# A nanobody against a Microbacterium DUF3846 protein

Our target was a DUF3846 domain-containing protein from Microbacterium: MVQGIIIPADNTAPLRTSMLDSLEDCQRAVGGWIEAVDIPDLGVTMYVNDEGLIRDLPFNRRATFLWRFHVPQARDARLVGDVAVVGLTDDEGENTELPIELGRRLVEPGVYRVRTREHGGSRWHEEPIDRDDYLETVVWAALLQEMSPALEVRIERVEDESDQP

Its site combined strands and loops, with acidic side chains beside hydrophobic patches. The binder began as this nanobody: QLQLVESGGGLVQAGGSLRLSCTASGFARRMGWFRQGPGKEREFVASIHISLNVSYYADSVKGRFTISRDNAKNTLYLQMNSLKSEDTAVYYCAAEQLRSDSRGFVPDYWGKGTRVTVSS

All structures and binding effects here were inferred by computation, not observed. Numbering is sequential along each chain, not an antibody scheme. Each round edited the best binder so far, the baseline.

## The acidic patch and its neighbours

We began with binder Arg29 to His, where arginine formed salt bridges with target Glu35 and Asp50. The modelled interface deteriorated, and no reliable pose emerged. Histidine, shorter and mostly neutral, probably could not sustain those bridges.

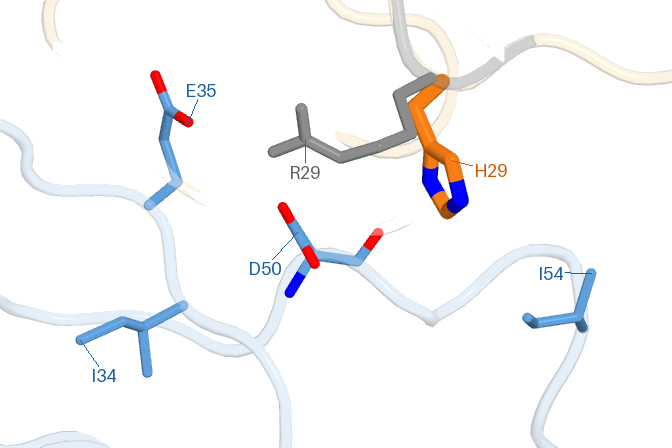
Arg29 to His overlaid on the earlier pose, old side chain gray and new orange, with target Glu35 and Asp50 blue. Throughout, dashed lines are the polar contacts of just the one model drawn; the text follows the consensus of the predictions, so the two can differ.

Next came Arg29 to Ser with Arg103 to Gly; the latter arginine bridged to target Asp38. Predicted binding weakened, with no dependable placement. Losing positive charge was a likely cause, though neither edit was isolated.

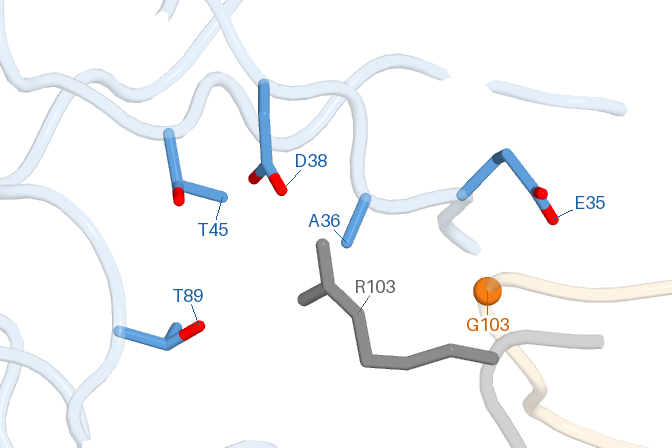
Arg103 to Gly on the earlier pose, near target Asp38.

Round three combined Ile50 to Val, Arg99 to Gly and Asp101 to Asn. Ile50 touched target Leu53, Arg99 lay against target Trp33 and bridged to Asp50 and Glu51, and Asp101 had no steady partner. The modelled interface worsened and the pose became uncertain, perhaps through losing arginine's contacts.

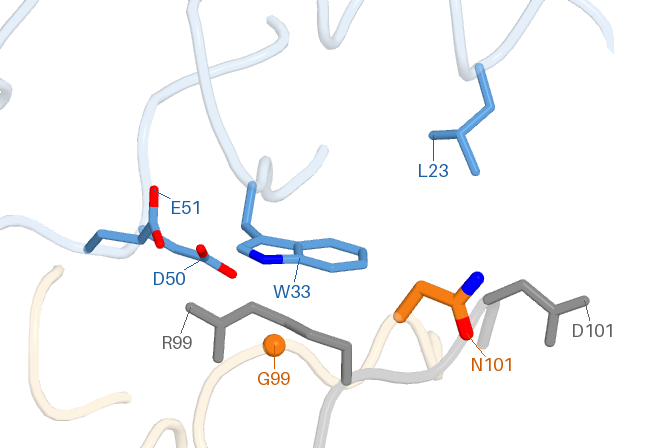
Arg99 to Gly and Asp101 to Asn, near target Trp33, Asp50 and Glu51.

Ser51 to Arg replaced a residue that hydrogen-bonded to the target's Asp50 backbone and touched its Leu53. This variant was predicted to bind more weakly, without a clear pose. Even beside acidic residues, arginine may have been too bulky.

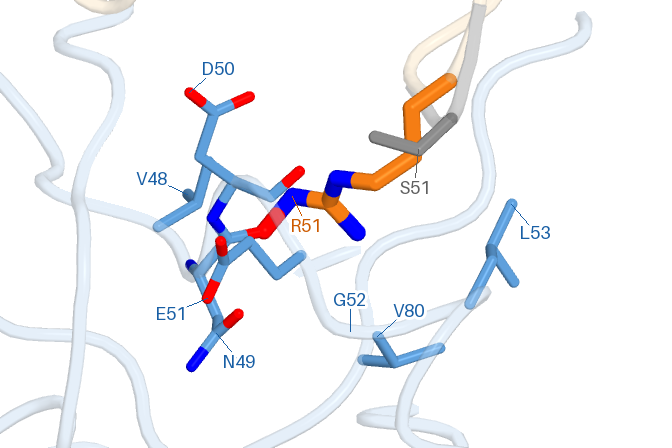
Ser51 to Arg, near target Asp50, Glu51 and Leu53.

Then Arg29 to Lys revisited the partner of target Glu35 and Asp50, alongside Gln97 to Glu and Pro107 to Phe, both at positions without steady contacts. Predicted binding was essentially unchanged, so the baseline stayed. Lysine kept both bridges, suggesting that either positive side chain could serve. Elsewhere, binder Leu98 reached target Ile54, while binder Ser51 and Arg103 lost target Leu53 and Asp38, respectively.

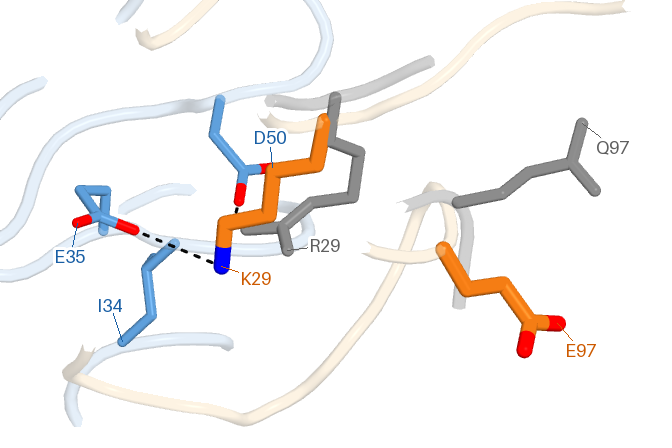
Arg29 to Lys and Gln97 to Glu, with target Glu35 and Asp50.

Phe27 to Trp, Val54 to Gln and Arg99 to His followed. The old residues lay against target Ile54, Trp67 and Trp33, respectively, with arginine also making its salt bridges. The modelled interface deteriorated, leaving no trustworthy pose. Added bulk, added polarity or lost charge could each have contributed.

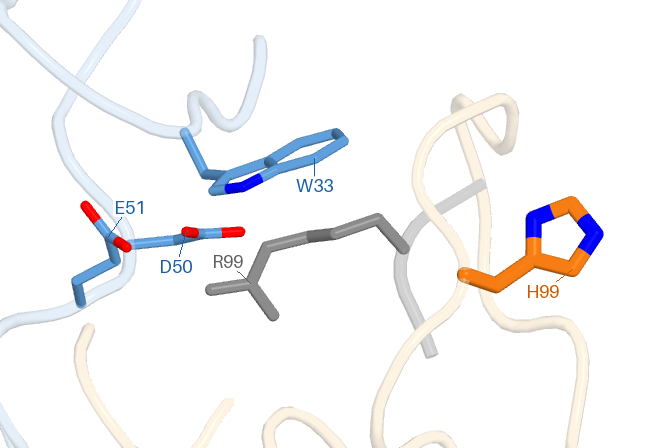
Arg99 to His on the earlier pose, near target Trp33, Asp50 and Glu51.

Round seven joined Ala28 to Pro with Arg99 to Gly and Asp101 to Asn; only the arginine had steady target contacts. Weaker binding was predicted, and placement was unresolved. Suspicion again fell on losing Arg99, though proline could also have distorted the loop.

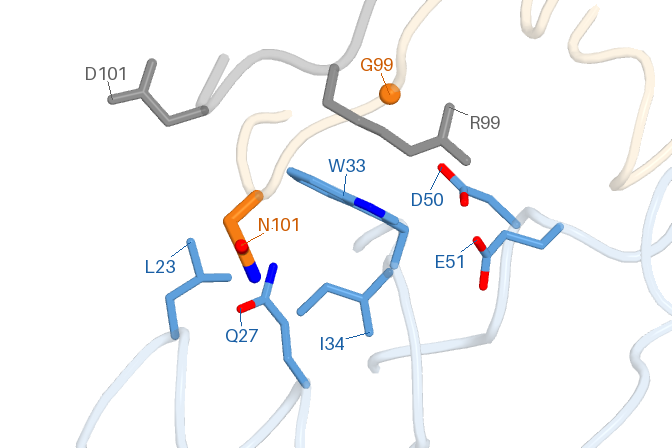
Asp101 to Asn and Arg99 to Gly, near target Trp33, Asp50 and Glu51.

## Around target Leu53 and Ala36

Still working from the starting design, Ile50 to Leu reshaped a side chain resting on target Leu53. The modelled interface improved, making this the baseline. Yet leucine only grazed Leu53, and binder Arg99 lost its bridge to target Glu51, so the contacts did not explain the gain.

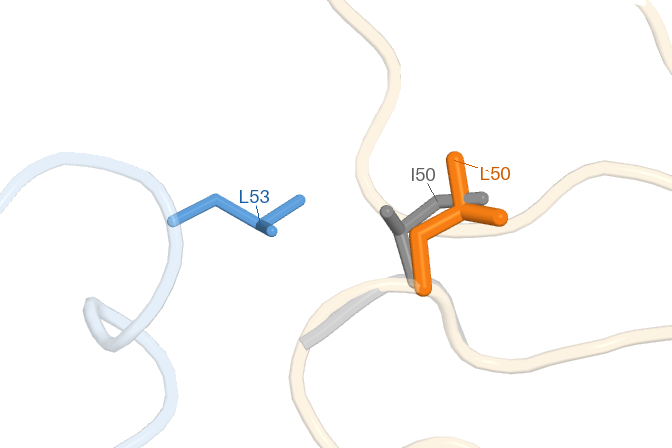
Ile50 to Leu, beside target Leu53.

Round nine brought Phe27 to Val, Ser55 to Thr and Ser102 to Ile. Phe27 touched target Ile54, Ser55 brushed target Gln73, and Ser102 had no steady partner. The variant was predicted to bind more tightly, and all three edits were kept.

Ile102 nestled against target Leu23, Ala36 and Tyr47 and made a backbone-to-backbone hydrogen bond with Ala36, which binder Arg103 now touched too. Val27 had no steady contact, and Thr55 still only brushed Gln73. Covering the hydrophobic patch plausibly helped, although the edits were not separated.

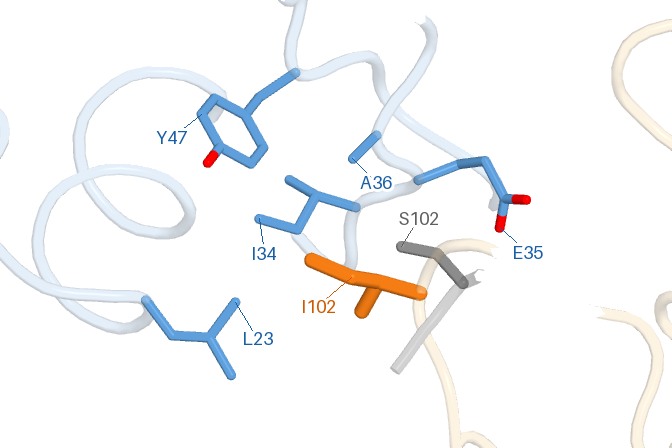
Ser102 to Ile, with target Leu23, Ala36 and Tyr47.

What about Arg103 to Ser alone? This arginine touched target Ala36 and bridged to Asp38. Predicted binding fell sharply, with no credible pose. A short, neutral serine presumably could not replace that reach and charge.

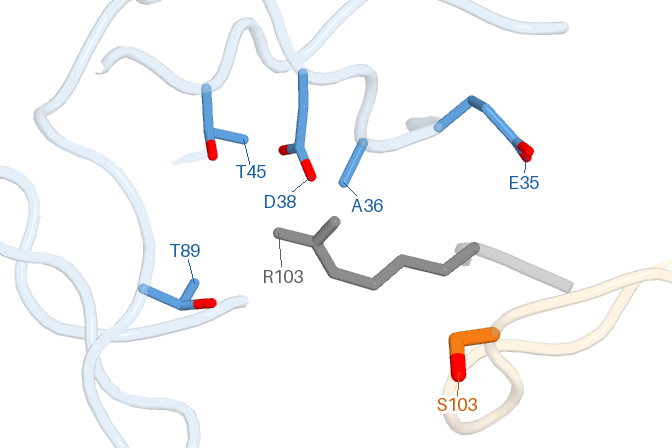
Arg103 to Ser on the earlier pose, near target Ala36 and Asp38.

Asp101 to Asn now came by itself, at a position still lacking steady contacts. Tighter binding was predicted, and the edit joined the baseline. Asparagine grazed target Glu35, while binder Ile102 gained target Ile34. Removing a negative charge near an acidic surface may have eased repulsion. Both earlier losing variants carrying this edit had also removed Arg99, which could have masked a benefit.

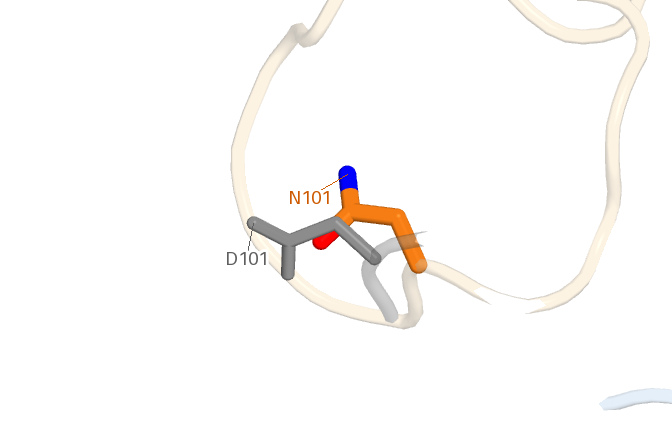
Asp101 to Asn, with no target residue close enough to draw.

## Side-chain packing and backbone hydrogen bonds

Leu52 to Lys changed a residue that sat against target Glu35, Val48 and Trp67 and shared a backbone hydrogen bond with target Arg78. The modelled interface deteriorated severely, and no convincing pose remained. Despite the nearby glutamate, this largely hydrophobic spot probably could not accommodate a charge.

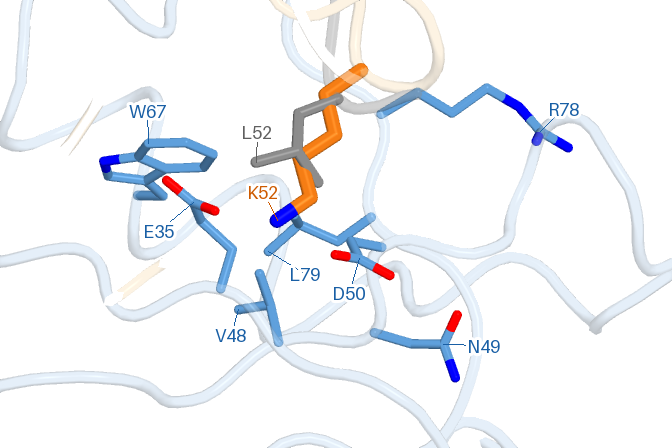
Leu52 to Lys on the earlier pose, near target Val48, Trp67 and Arg78.

Ile102 to Thr altered the side chain touching target Leu23, Ile34, Ala36 and Tyr47. Binding was predicted to weaken. Threonine kept the backbone hydrogen bond but lost packing against Ala36 and Tyr47, suggesting that isoleucine's hydrophobic bulk mattered beyond that bond.

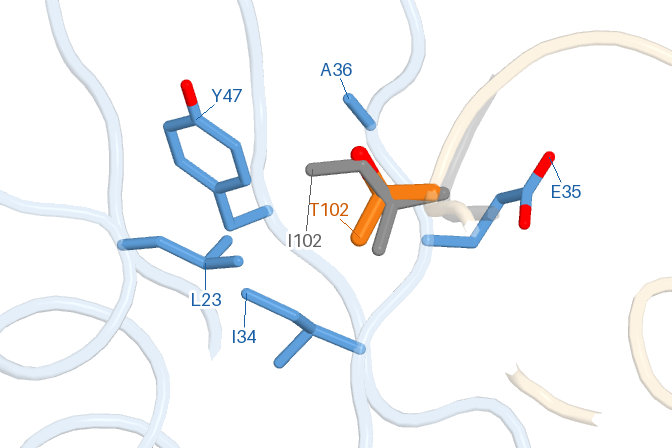
Ile102 to Thr, with target Leu23, Ile34, Ala36 and Tyr47.

Next was Ser51 to Trp. By now, serine touched target Asp50 and hydrogen-bonded to the backbones of Asp50 and Gly52. The prediction was for much weaker binding, without a settled pose. The large ring probably did not fit against this loop.

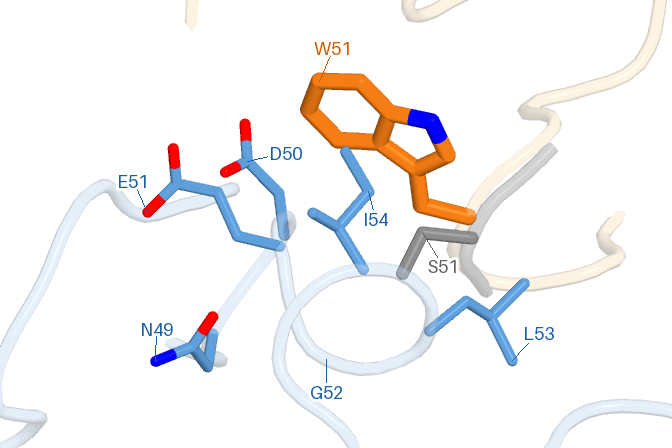
Ser51 to Trp, near target Asp50, Gly52 and Leu53.

Ser51 to Ile replaced the same hydrogen-bonding serine. Again the modelled interface deteriorated greatly. Isoleucine lay against target Asp50 and Leu53 but made neither hydrogen bond, and binder Val54 lost target Ala77. Together, the three replacements suggested a need for a small, polar side chain.

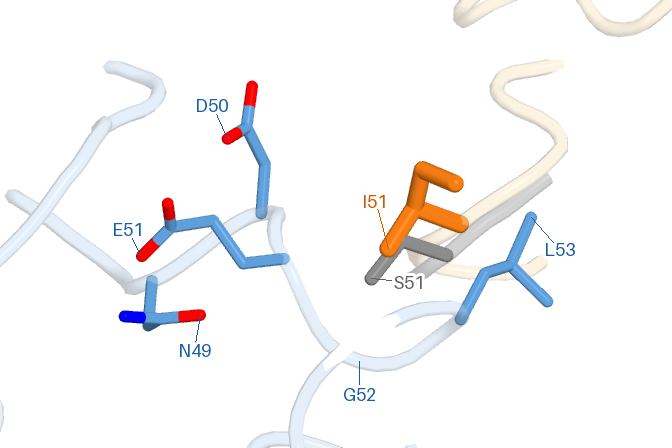
Ser51 to Ile, near target Asp50, Gly52 and Leu53.

## Facing target Glu35 and Asp50

Round sixteen combined Arg30 to Tyr, His49 to Tyr and Arg99 to Ser. Arg30 bridged to target Glu35, which His49 also touched, while Arg99 contacted target Trp33 and bridged to Asp50. This design was predicted to bind far more weakly and could not be placed reliably. Losing two positive charges was a plausible cause, but no single edit could be blamed.

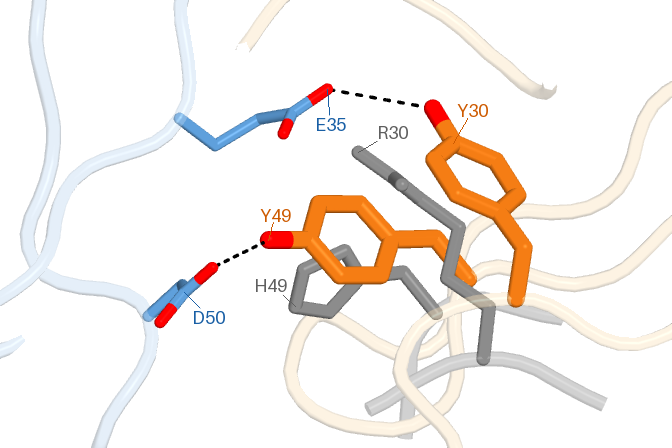
His49 to Tyr and Arg30 to Tyr, with target Glu35 and Asp50.

Arg29 to Lys returned, now with Val106 to Glu. Arginine bridged to target Glu35 and Asp50; valine had no steady partner. The modelled interface improved, and both edits entered the baseline. Lysine retained the bridges and added packing against Asp50, while Glu106 made no steady contact.

Around them, binder Val27 gained target Leu53, binder Leu98 gained target Ile54, and binder Arg99 switched its bridge from target Asp50 to Glu51. Binder Ser51 lost its hydrogen bond to target Asp50, and binder Ile102 lost target Tyr47. This rearrangement may have helped, but neither edit could take sole credit.

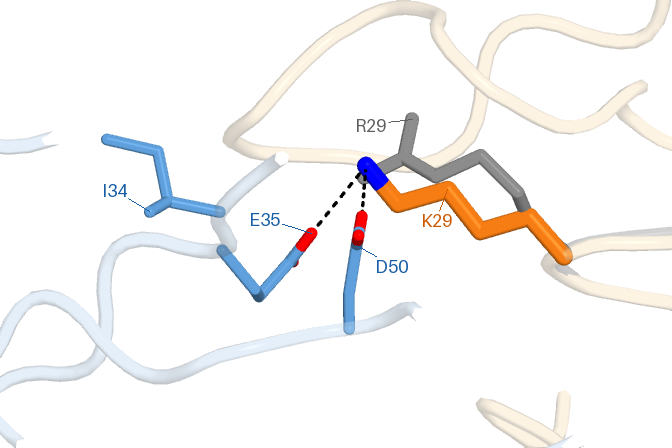
Arg29 to Lys, with target Glu35 and Asp50.

Lys29 to Leu then replaced that partner of target Glu35 and Asp50. Predicted binding weakened. Leucine still touched Asp50 but formed neither bridge. Binder Arg99 switched back to target Asp50 and binder Ser51 regained its hydrogen bond there, apparently without making up for the missing charge.

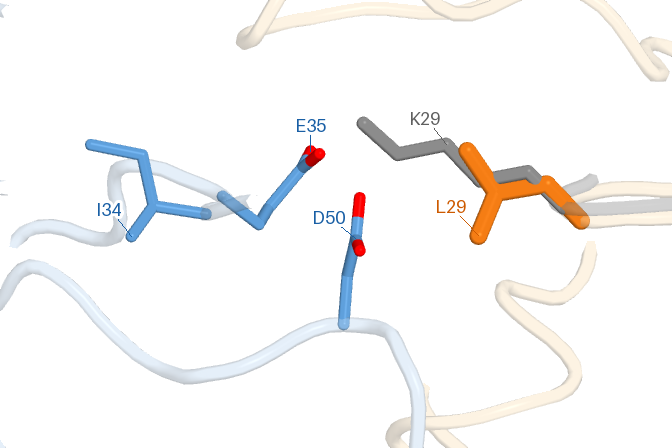
Lys29 to Leu, with target Glu35 and Asp50.

## The whole interface

The best design came from round seventeen: QLQLVESGGGLVQAGGSLRLSCTASGVAKRMGWFRQGPGKEREFVASIHLSLNVTYYADSVKGRFTISRDNAKNTLYLQMNSLKSEDTAVYYCAAEQLRSNIRGFEPDYWGKGTRVTVSS

It carried Phe27 to Val, Arg29 to Lys, Ile50 to Leu, Ser55 to Thr, Asp101 to Asn, Ser102 to Ile and Val106 to Glu. It was predicted to bind far more tightly than the start, with moderate confidence in the modelled interface.

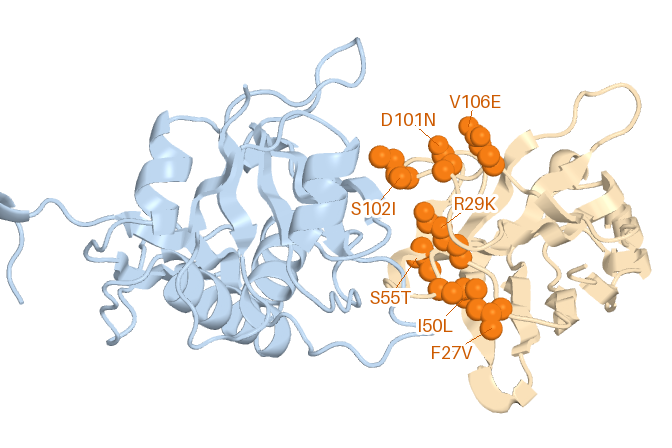
The final complex, target pale blue and binder pale orange, with side chains changed from the start as orange spheres.

So what did this target want? The predictions favored positive binder residues facing its acids: lysine or arginine at 29 for target Glu35 and Asp50, and arginine at 103 for target Asp38. Binder Arg30 and Arg99 also looked worth keeping, although they changed only in combinations.

They also favored hydrophobic binder residues on its hydrophobic patches, Leu52 against target Val48 and Trp67 and Ile102 against target Leu23 and Ile34, each with a backbone hydrogen bond. Elsewhere on the binder, they preferred a small, hydrogen-bonding serine at 51, neutral asparagine at 101 and, for unclear reasons, leucine at 50. They argued against bulk at 51, lysine's charge at 52, a smaller polar residue at 102, and removing positive charges opposite the acidic surface.